Binding a Streptomycetaceae DUF7660 protein with a nanobody

A tryptophan on one of the target's helices marked this site, offering a broad ring for packing and a nitrogen for hydrogen bonding. The target was a DUF7660 domain-containing protein from Streptomycetaceae, and the binder was a nanobody. Structures and changes in binding were all computed, and none was checked by experiment.

Target sequence: MEERRTSEGGARYFQSISPTPDDEVRSRDELVSFVEGLREDYLRRGHEWENQTLDSFLEALAAWVHASPGWYQNFGKEPPESGDWTFLARALQAATVYE

Starting nanobody: QVQLQESGGGLVQAGGSLRLSCAASGNIRRILAMGWYRQAPGKERELVAGIAIGFGTGYADSVKGRFTISRDNAKNTVYLQMNSLKPEDTAVYYCAVSQTLRGGDRIEFDYWGQGTQVTVSS

Co-folded model of the target and the binder:
Amino acid sequence: MEERRTSEGGARYFQSISPTPDDEVRSRDELVSFVEGLREDYLRRGHEWENQTLDSFLEALAAWVHASPGWYQNFGKEPPESGDWTFLARALQAATVYE
Amino acid sequence: QVQLQESGGGLVQAGGSLRLSCAASGNIRRILAMGWYRQAPGKERELVAGIAIGFGTGYADSVKGRFTISRDNAKNTVYLQMNSLKPEDTAVYYCAVSQTLRGGDRIEFDYWGQGTQVTVSS
Repeated sequence: MEERRTSEGGARYFQSISPTPDDEVRSRDELVSFVEGLREDYLRRGHEWENQTLDSFLEALAAWVHASPGWYQNFGKEPPESGDWTFLARALQAATVYE
Repeated sequence: QVQLQESGGGLVQAGGSLRLSCAASGNIRRILAMGWYRQAPGKERELVAGIAIGFGTGYADSVKGRFTISRDNAKNTVYLQMNSLKPEDTAVYYCAVSQTLRGGDRIEFDYWGQGTQVTVSS
């Protein structure tokens, strides 16, 4: 279903990720699918991630989670007050590139 | 070193539609966020629609349900489909992109287009 895009050569590329509709993850099963997709992206293009080690990934994850209320506000969305599948998916995806 | 070229602006009757395009070219490593801003005379520039890795899409309340942001990754191009246009949508529309995702609790855009005028007559 998802079409793969690969762009090699180093000069430029536009990262393509297969998000859920409206970038929402609404169930446990959808989160599992999202994480498996993220793992596949790492296996194919992990060298293009800004955060390629567990250490840097965890640091970025913590930083994005800390900043996330502003990101929700900027996008006109309400931040969750408790467990939220979409929030976790967003945090994991952002952690791949957040600086 | 990244150039943004907006197109698709113009004059349209209220209730009509326009599609804005923003093509990015130049020394592009990676685009992590894209947005459309607008500025009406005497007003501050406001974010209308955005798309960011790790967050997807977002819209200002005033345009939700009427505007749709989308992208074509192969062409490094972002679009803004504007439907049900109103006179208050009249503004210069600017495209912006970022090659980084940081800056605390908001997106900071690295590059800006020159703007395209959208005028909605009653």

Residues are numbered sequentially along each chain, without an antibody numbering scheme. That tryptophan, target Trp71, was initially touched by both CDR2 and CDR3, while Arg30 in CDR1 formed a salt bridge with target Glu50. Each design below was built from the best design so far.

Gly56Pro in CDR2 with Asp105Glu in CDR3, versus the start, gave a predicted advantage to the variant. Gly56 had only grazed target Phe75. In a shifted pose, Pro56 packed against target Trp71, Tyr72 and Arg90, and its backbone hydrogen-bonded to Trp71. Glu105 lost the backbone bonds that Asp105 had made to target Trp71 and Asn74. Proline's added surface and rigidity may have outweighed that loss. Both substitutions were kept.

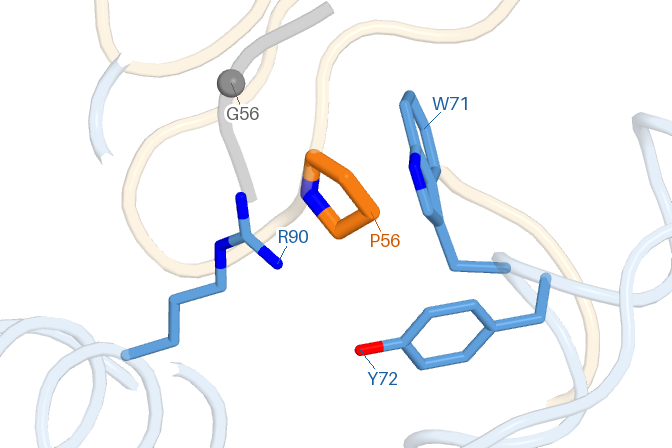
Gly56Pro near target Trp71, Tyr72 and Arg90, with the old binder laid onto the new pose, the old side chain gray, the new one orange and target residues blue. The close-ups each come from a single predicted structure, whose polar contacts are dashed; the discussion ignores those that don't recur across predictions.

Relative to the best design so far, Arg30Gln with Ile31Phe in CDR1 made a much poorer predicted binder. Arg30 had paired with target Glu50 and hydrogen-bonded to the backbone of Glu48, while Ile31 had brushed target Tyr13. The variant could not be placed reliably. Neutral glutamine cannot form a salt bridge, but the larger phenylalanine might also have been responsible.

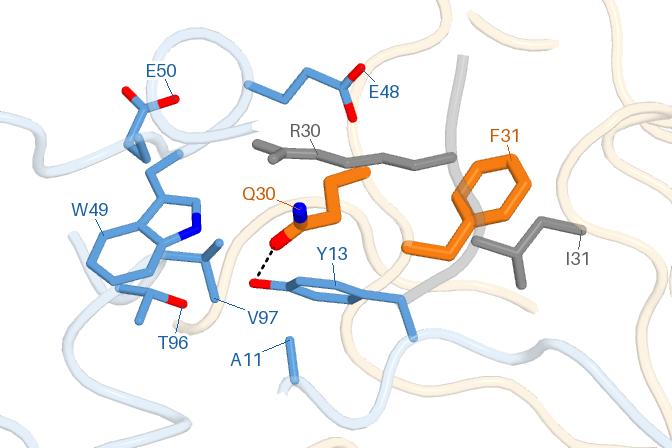
Arg30Gln and Ile31Phe near target Tyr13, Glu48 and Glu50.

The Phe55Tyr variant, in CDR2, showed improved predicted binding. Phe55 had packed against target Trp64, Ser68 and Trp71. Tyrosine retained both tryptophan contacts and added a hydrogen bond to Trp64, so its hydroxyl plausibly explained the gain. Tyr55 was carried forward.

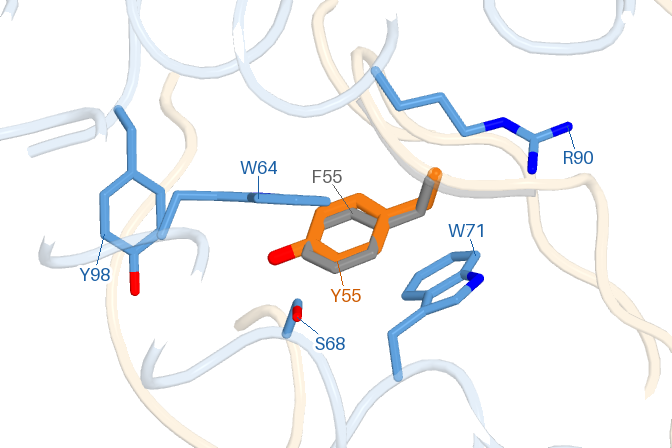
Phe55Tyr near target Trp64, Ser68 and Trp71.

Thr57Ala with Gly58Thr in CDR2 left a large predicted advantage with the best design so far. Ala57 lost threonine's hydrogen bond to target Asp22. Thr58 reached target Trp71, Phe75 and Lys77, where glycine had made little contact, but the pose moved and binder Pro56 lost its hold on Trp71. The new contacts apparently did not repay those losses.

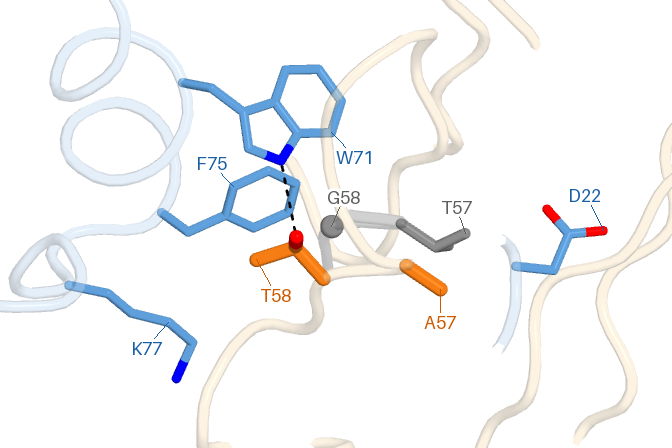
Thr57Ala and Gly58Thr near target Asp22, Trp71, Phe75 and Lys77.

Tyr55Val, together with Thr100Arg in CDR3, made a better predicted binder. Valine gave up the hydrogen bond to target Trp64 but, as the pose shifted, packed among Trp64, Trp71, Tyr72 and Phe75. Arg100 formed a salt bridge with target Glu99, which threonine had hardly reached. Nonpolar packing, charge pairing or both could have helped, and both substitutions were retained.

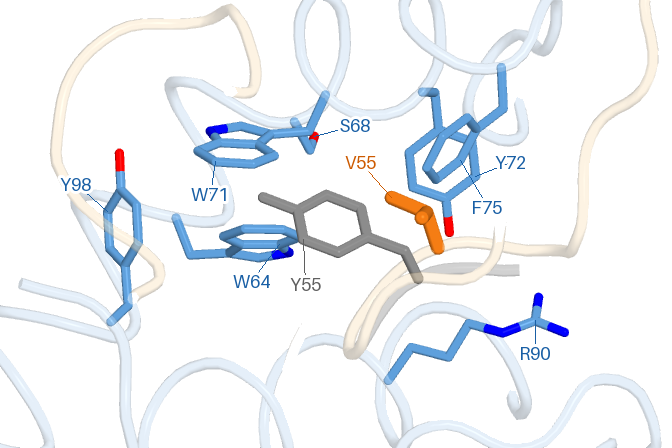
Tyr55Val near target Trp64, Trp71, Tyr72 and Phe75.

The variant with Met34Thr in CDR1 and Arg100Thr and Ile107Arg in CDR3 showed reduced predicted binding. Position 34 made little contact either way. Thr100 lost the salt bridge to target Glu99. Arg107 bonded to the backbone of target Ala67 but lacked isoleucine's packing on Asn74 and Phe75, and in the altered pose binder Leu101 lost its backbone bond to Glu99. Several losses could thus have contributed.

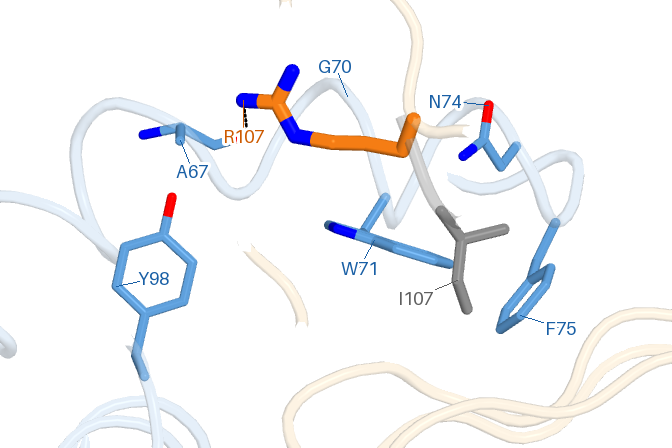
Ile107Arg near target Ala67, Trp71, Asn74 and Phe75.

Ala52Phe in CDR2, with Leu101Glu and Glu105Asp in CDR3, put the best design so far well ahead in predicted binding. No dependable pose emerged. Ala52 had rested on target Phe75, Glu105 on Gly70, and Leu101 among Trp64, Trp71, Val97 and Tyr98. Burying a carboxylate in that nonpolar patch was probably costly, and phenylalanine may have crowded position 52.

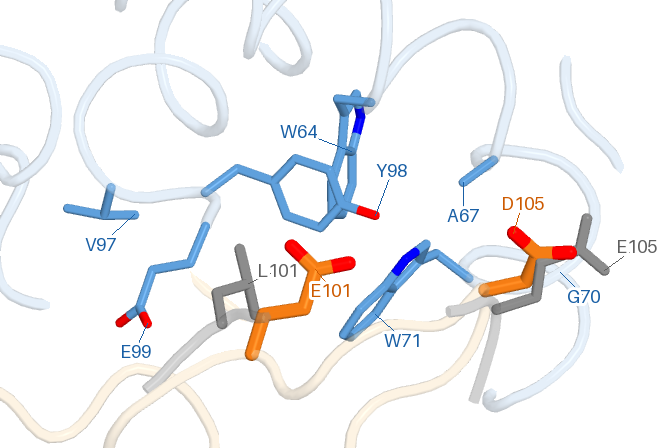
Leu101Glu and Glu105Asp, laid onto the earlier design's pose, near target Trp64, Gly70, Trp71 and Tyr98.

Ile53Leu in CDR2 with Leu101Tyr made a far poorer predicted binder. Leu53 kept target Gln93 but exchanged Val97 for Ala94. Tyr101 preserved leucine's contacts and added packing on target Ala94 and a hydrogen bond to Trp64, while binder Val55 lost touch with Trp64. These contacts did not explain so large a drop.

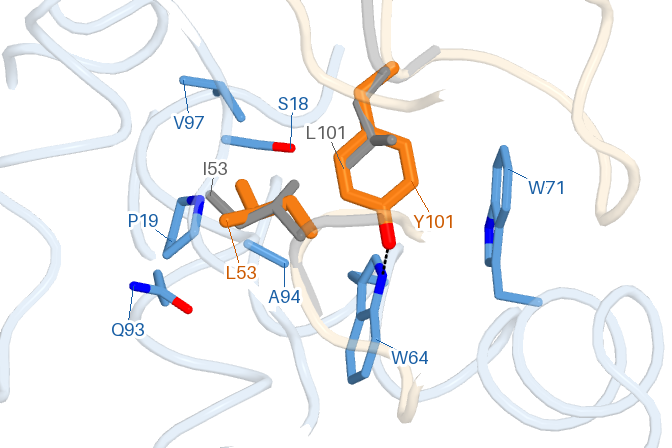
Ile53Leu and Leu101Tyr near target Trp64, Gln93, Ala94 and Val97.

The variant with Met34Val, Ser98Ala in CDR3 and Glu105Asp showed improved predicted binding. Val34 only skimmed target Phe75, and binder position 98 made no lasting contact before or after. The shorter Asp105 kept glutamate's contacts with target Gly70 and Asn74 and added packing on Trp71, though binder Leu101 lost some packing. The source of the gain was unclear, and all three substitutions were kept.

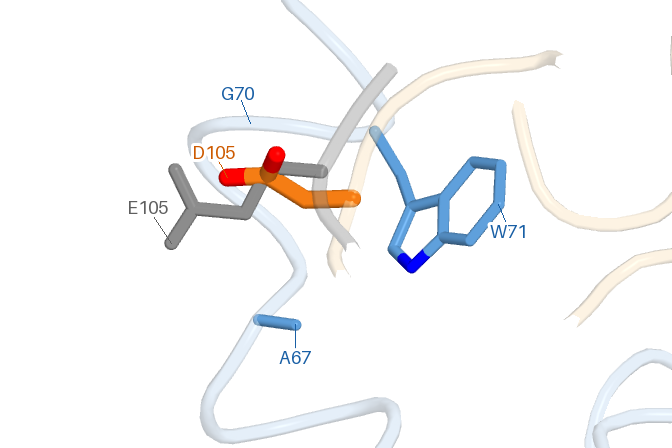
Glu105Asp near target Ala67, Gly70 and Trp71.

Ile51Asn in CDR2 with Gly104Ser in CDR3 gave the variant the predicted advantage. Position 51 moved from target Ile17 to Pro21, while Ser104 kept glycine's backbone bonds to target Trp71 and Tyr98. The pose shifted, and binder Thr57 now bonded to target Asp22 through both backbone and side chain, suggesting an indirect benefit. The pair was carried forward.

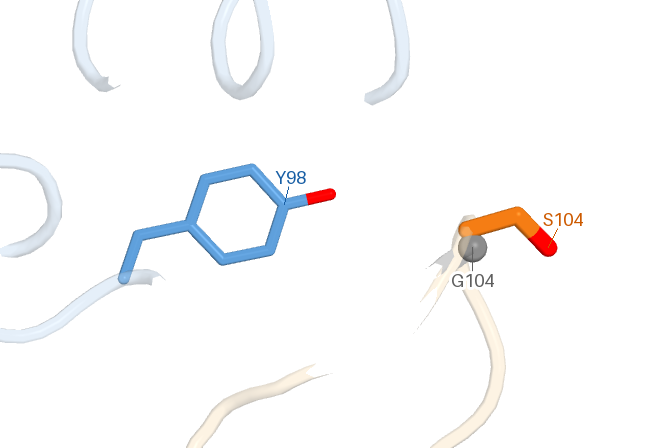
Gly104Ser beside target Tyr98.

Relative to the best design so far, Pro56Gly, Thr57Ser and Asp105Ile made a poorer predicted binder. Glycine gave up proline's packing on target Tyr72, Lys77 and Arg90. Ser57 traded both bonds to target Asp22 for a backbone bond to Lys77, and Ile105 lost packing on target Gly70 and Trp71. A looser CDR2 was one plausible cause.

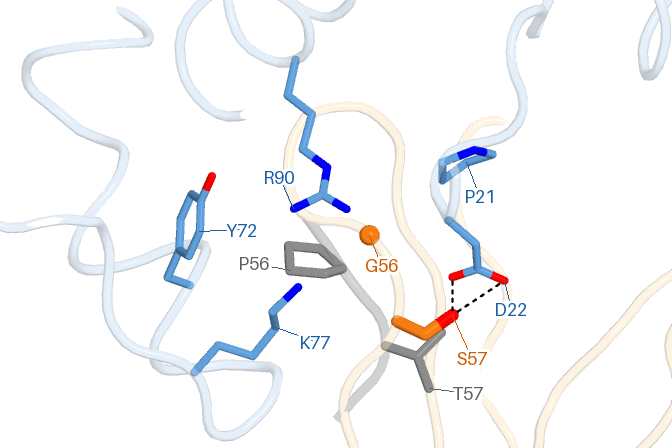
Pro56Gly and Thr57Ser near target Asp22, Tyr72, Lys77 and Arg90.

The Thr57Val and Ser104Ile variant showed reduced predicted binding. Valine resembles threonine in shape but has no hydroxyl, and it packed on target Pro19 while losing both bonds to Asp22. Ile104 retained the backbone bonds to target Trp71 and Tyr98, making position 57 the likelier cause.

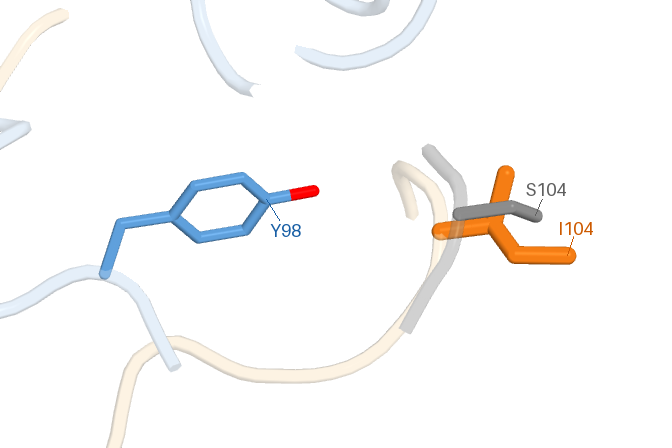
Ser104Ile beside target Tyr98.

Gly54Thr and Gly58Asp in CDR2, with Arg106Met in CDR3, left a large predicted advantage with the best design so far. The variant had no trustworthy pose. All three original residues had touched the target only lightly, Gly54 near Trp64 and Arg90, Gly58 near Phe75, and Arg106 near Trp71. The glycines may have supplied clearance or backbone angles that larger residues could not.

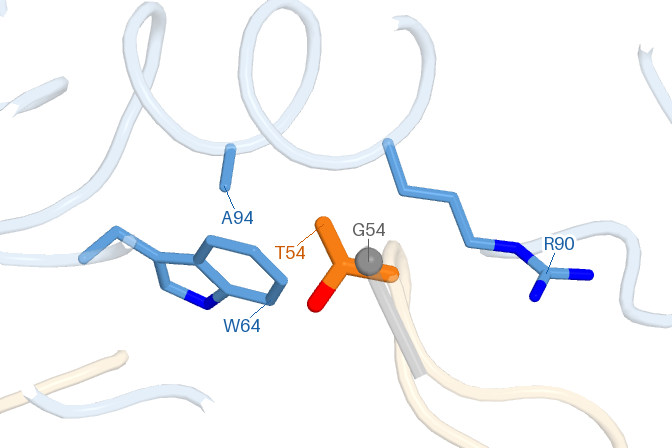
Gly54Thr near target Trp64, Arg90 and Ala94.

Gly50Gln in CDR2, with Arg100Lys and Asp105Pro, made a much poorer predicted binder. Gln50 gained packing on target Phe75, and Pro105 kept aspartate's contacts. However, the shorter Lys100 lost the salt bridge to target Glu99 despite its charge. Binder Ile107 also lost target Asn74, and binder Phe109 lost Phe75, so the penalty may have been spread along CDR3.

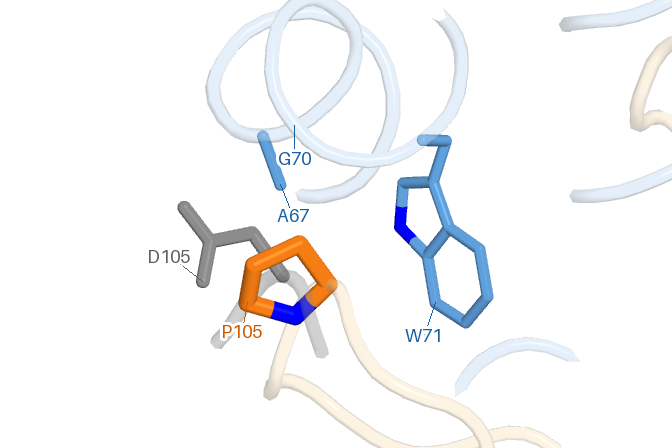
Asp105Pro near target Ala67, Gly70 and Trp71.

The Gly58Ser and Tyr59Asn variant, in CDR2, showed sharply reduced predicted binding. Ser58 added packing and a hydrogen bond at target Phe75, while Asn59 lost tyrosine's faint contact there. Binder Asn51 left target Pro21, and Thr57 lost its backbone bond to Asp22. Even a small side chain at 58 may have disturbed the loop, although it was never tested alone.

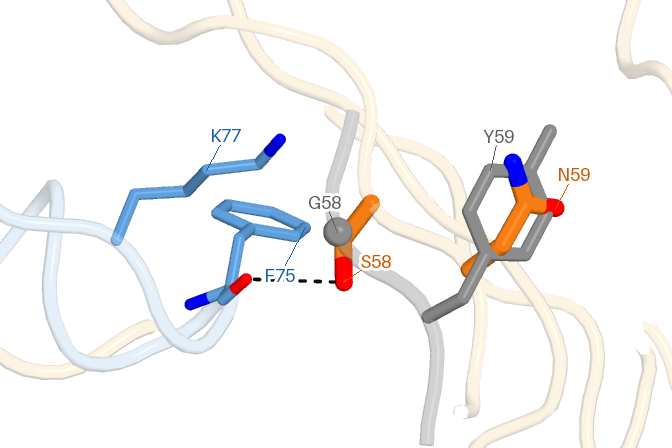
Gly58Ser and Tyr59Asn near target Phe75 and Lys77.

Pro56Trp versus the best design so far gave the latter a large predicted advantage. Proline had fitted against target Tyr72, Lys77 and Arg90, whereas the tryptophan variant could not be placed with confidence. The bulky ring probably needed more room than this position offered.

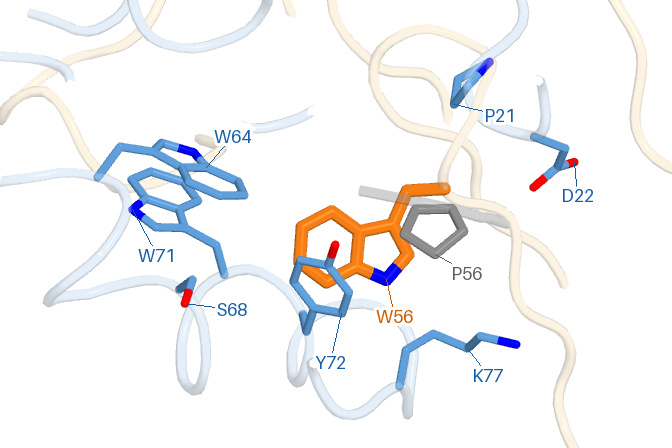
Pro56Trp, laid onto the earlier design's pose, near target Trp71, Tyr72 and Lys77.

The best design overall was the one completed by Ile51Asn and Gly104Ser. It also carried Met34Val, Phe55Val, Gly56Pro, Ser98Ala and Thr100Arg, with position 105 back at aspartate. Its modelled interface was confident, and it was predicted to bind far better than the start.

Final nanobody: QVQLQESGGGLVQAGGSLRLSCAASGNIRRILAVGWYRQAPGKERELVAGNAIGVPTGYADSVKGRFTISRDNAKNTVYLQMNSLKPEDTAVYYCAVAQRLRGSDRIEFDYWGQGTQVTVSS

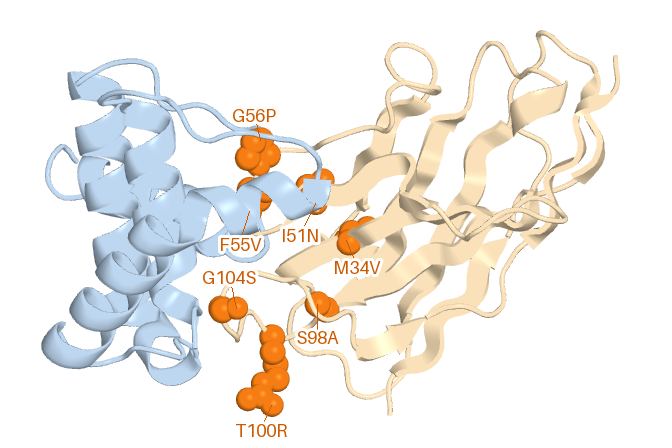
The final complex, with the target pale blue, the binder pale orange and side chains that differ from the start as orange spheres.

The predictions favored moderately sized nonpolar side chains on the target's aromatic and aliphatic surface: binder Ile53 against Ala94 and Val97, Val55 and Ile107 against Trp71 and Phe75, Pro56 against Tyr72, and Leu101 against Trp71 and Tyr98. Around these, they favored Thr57 bonding to target Asp22, Arg100 pairing with target Glu99, and Arg30 near target Glu48. CDR3 added backbone bonds to target Trp71, Asn74, Tyr98 and Glu99.

They disfavored tryptophan at binder position 56 and, less certainly because the substitutions came in groups, charge or a ring at 101, loss of Thr57, Arg30 or Arg100, and replacement of the glycines at 50, 54 and 58.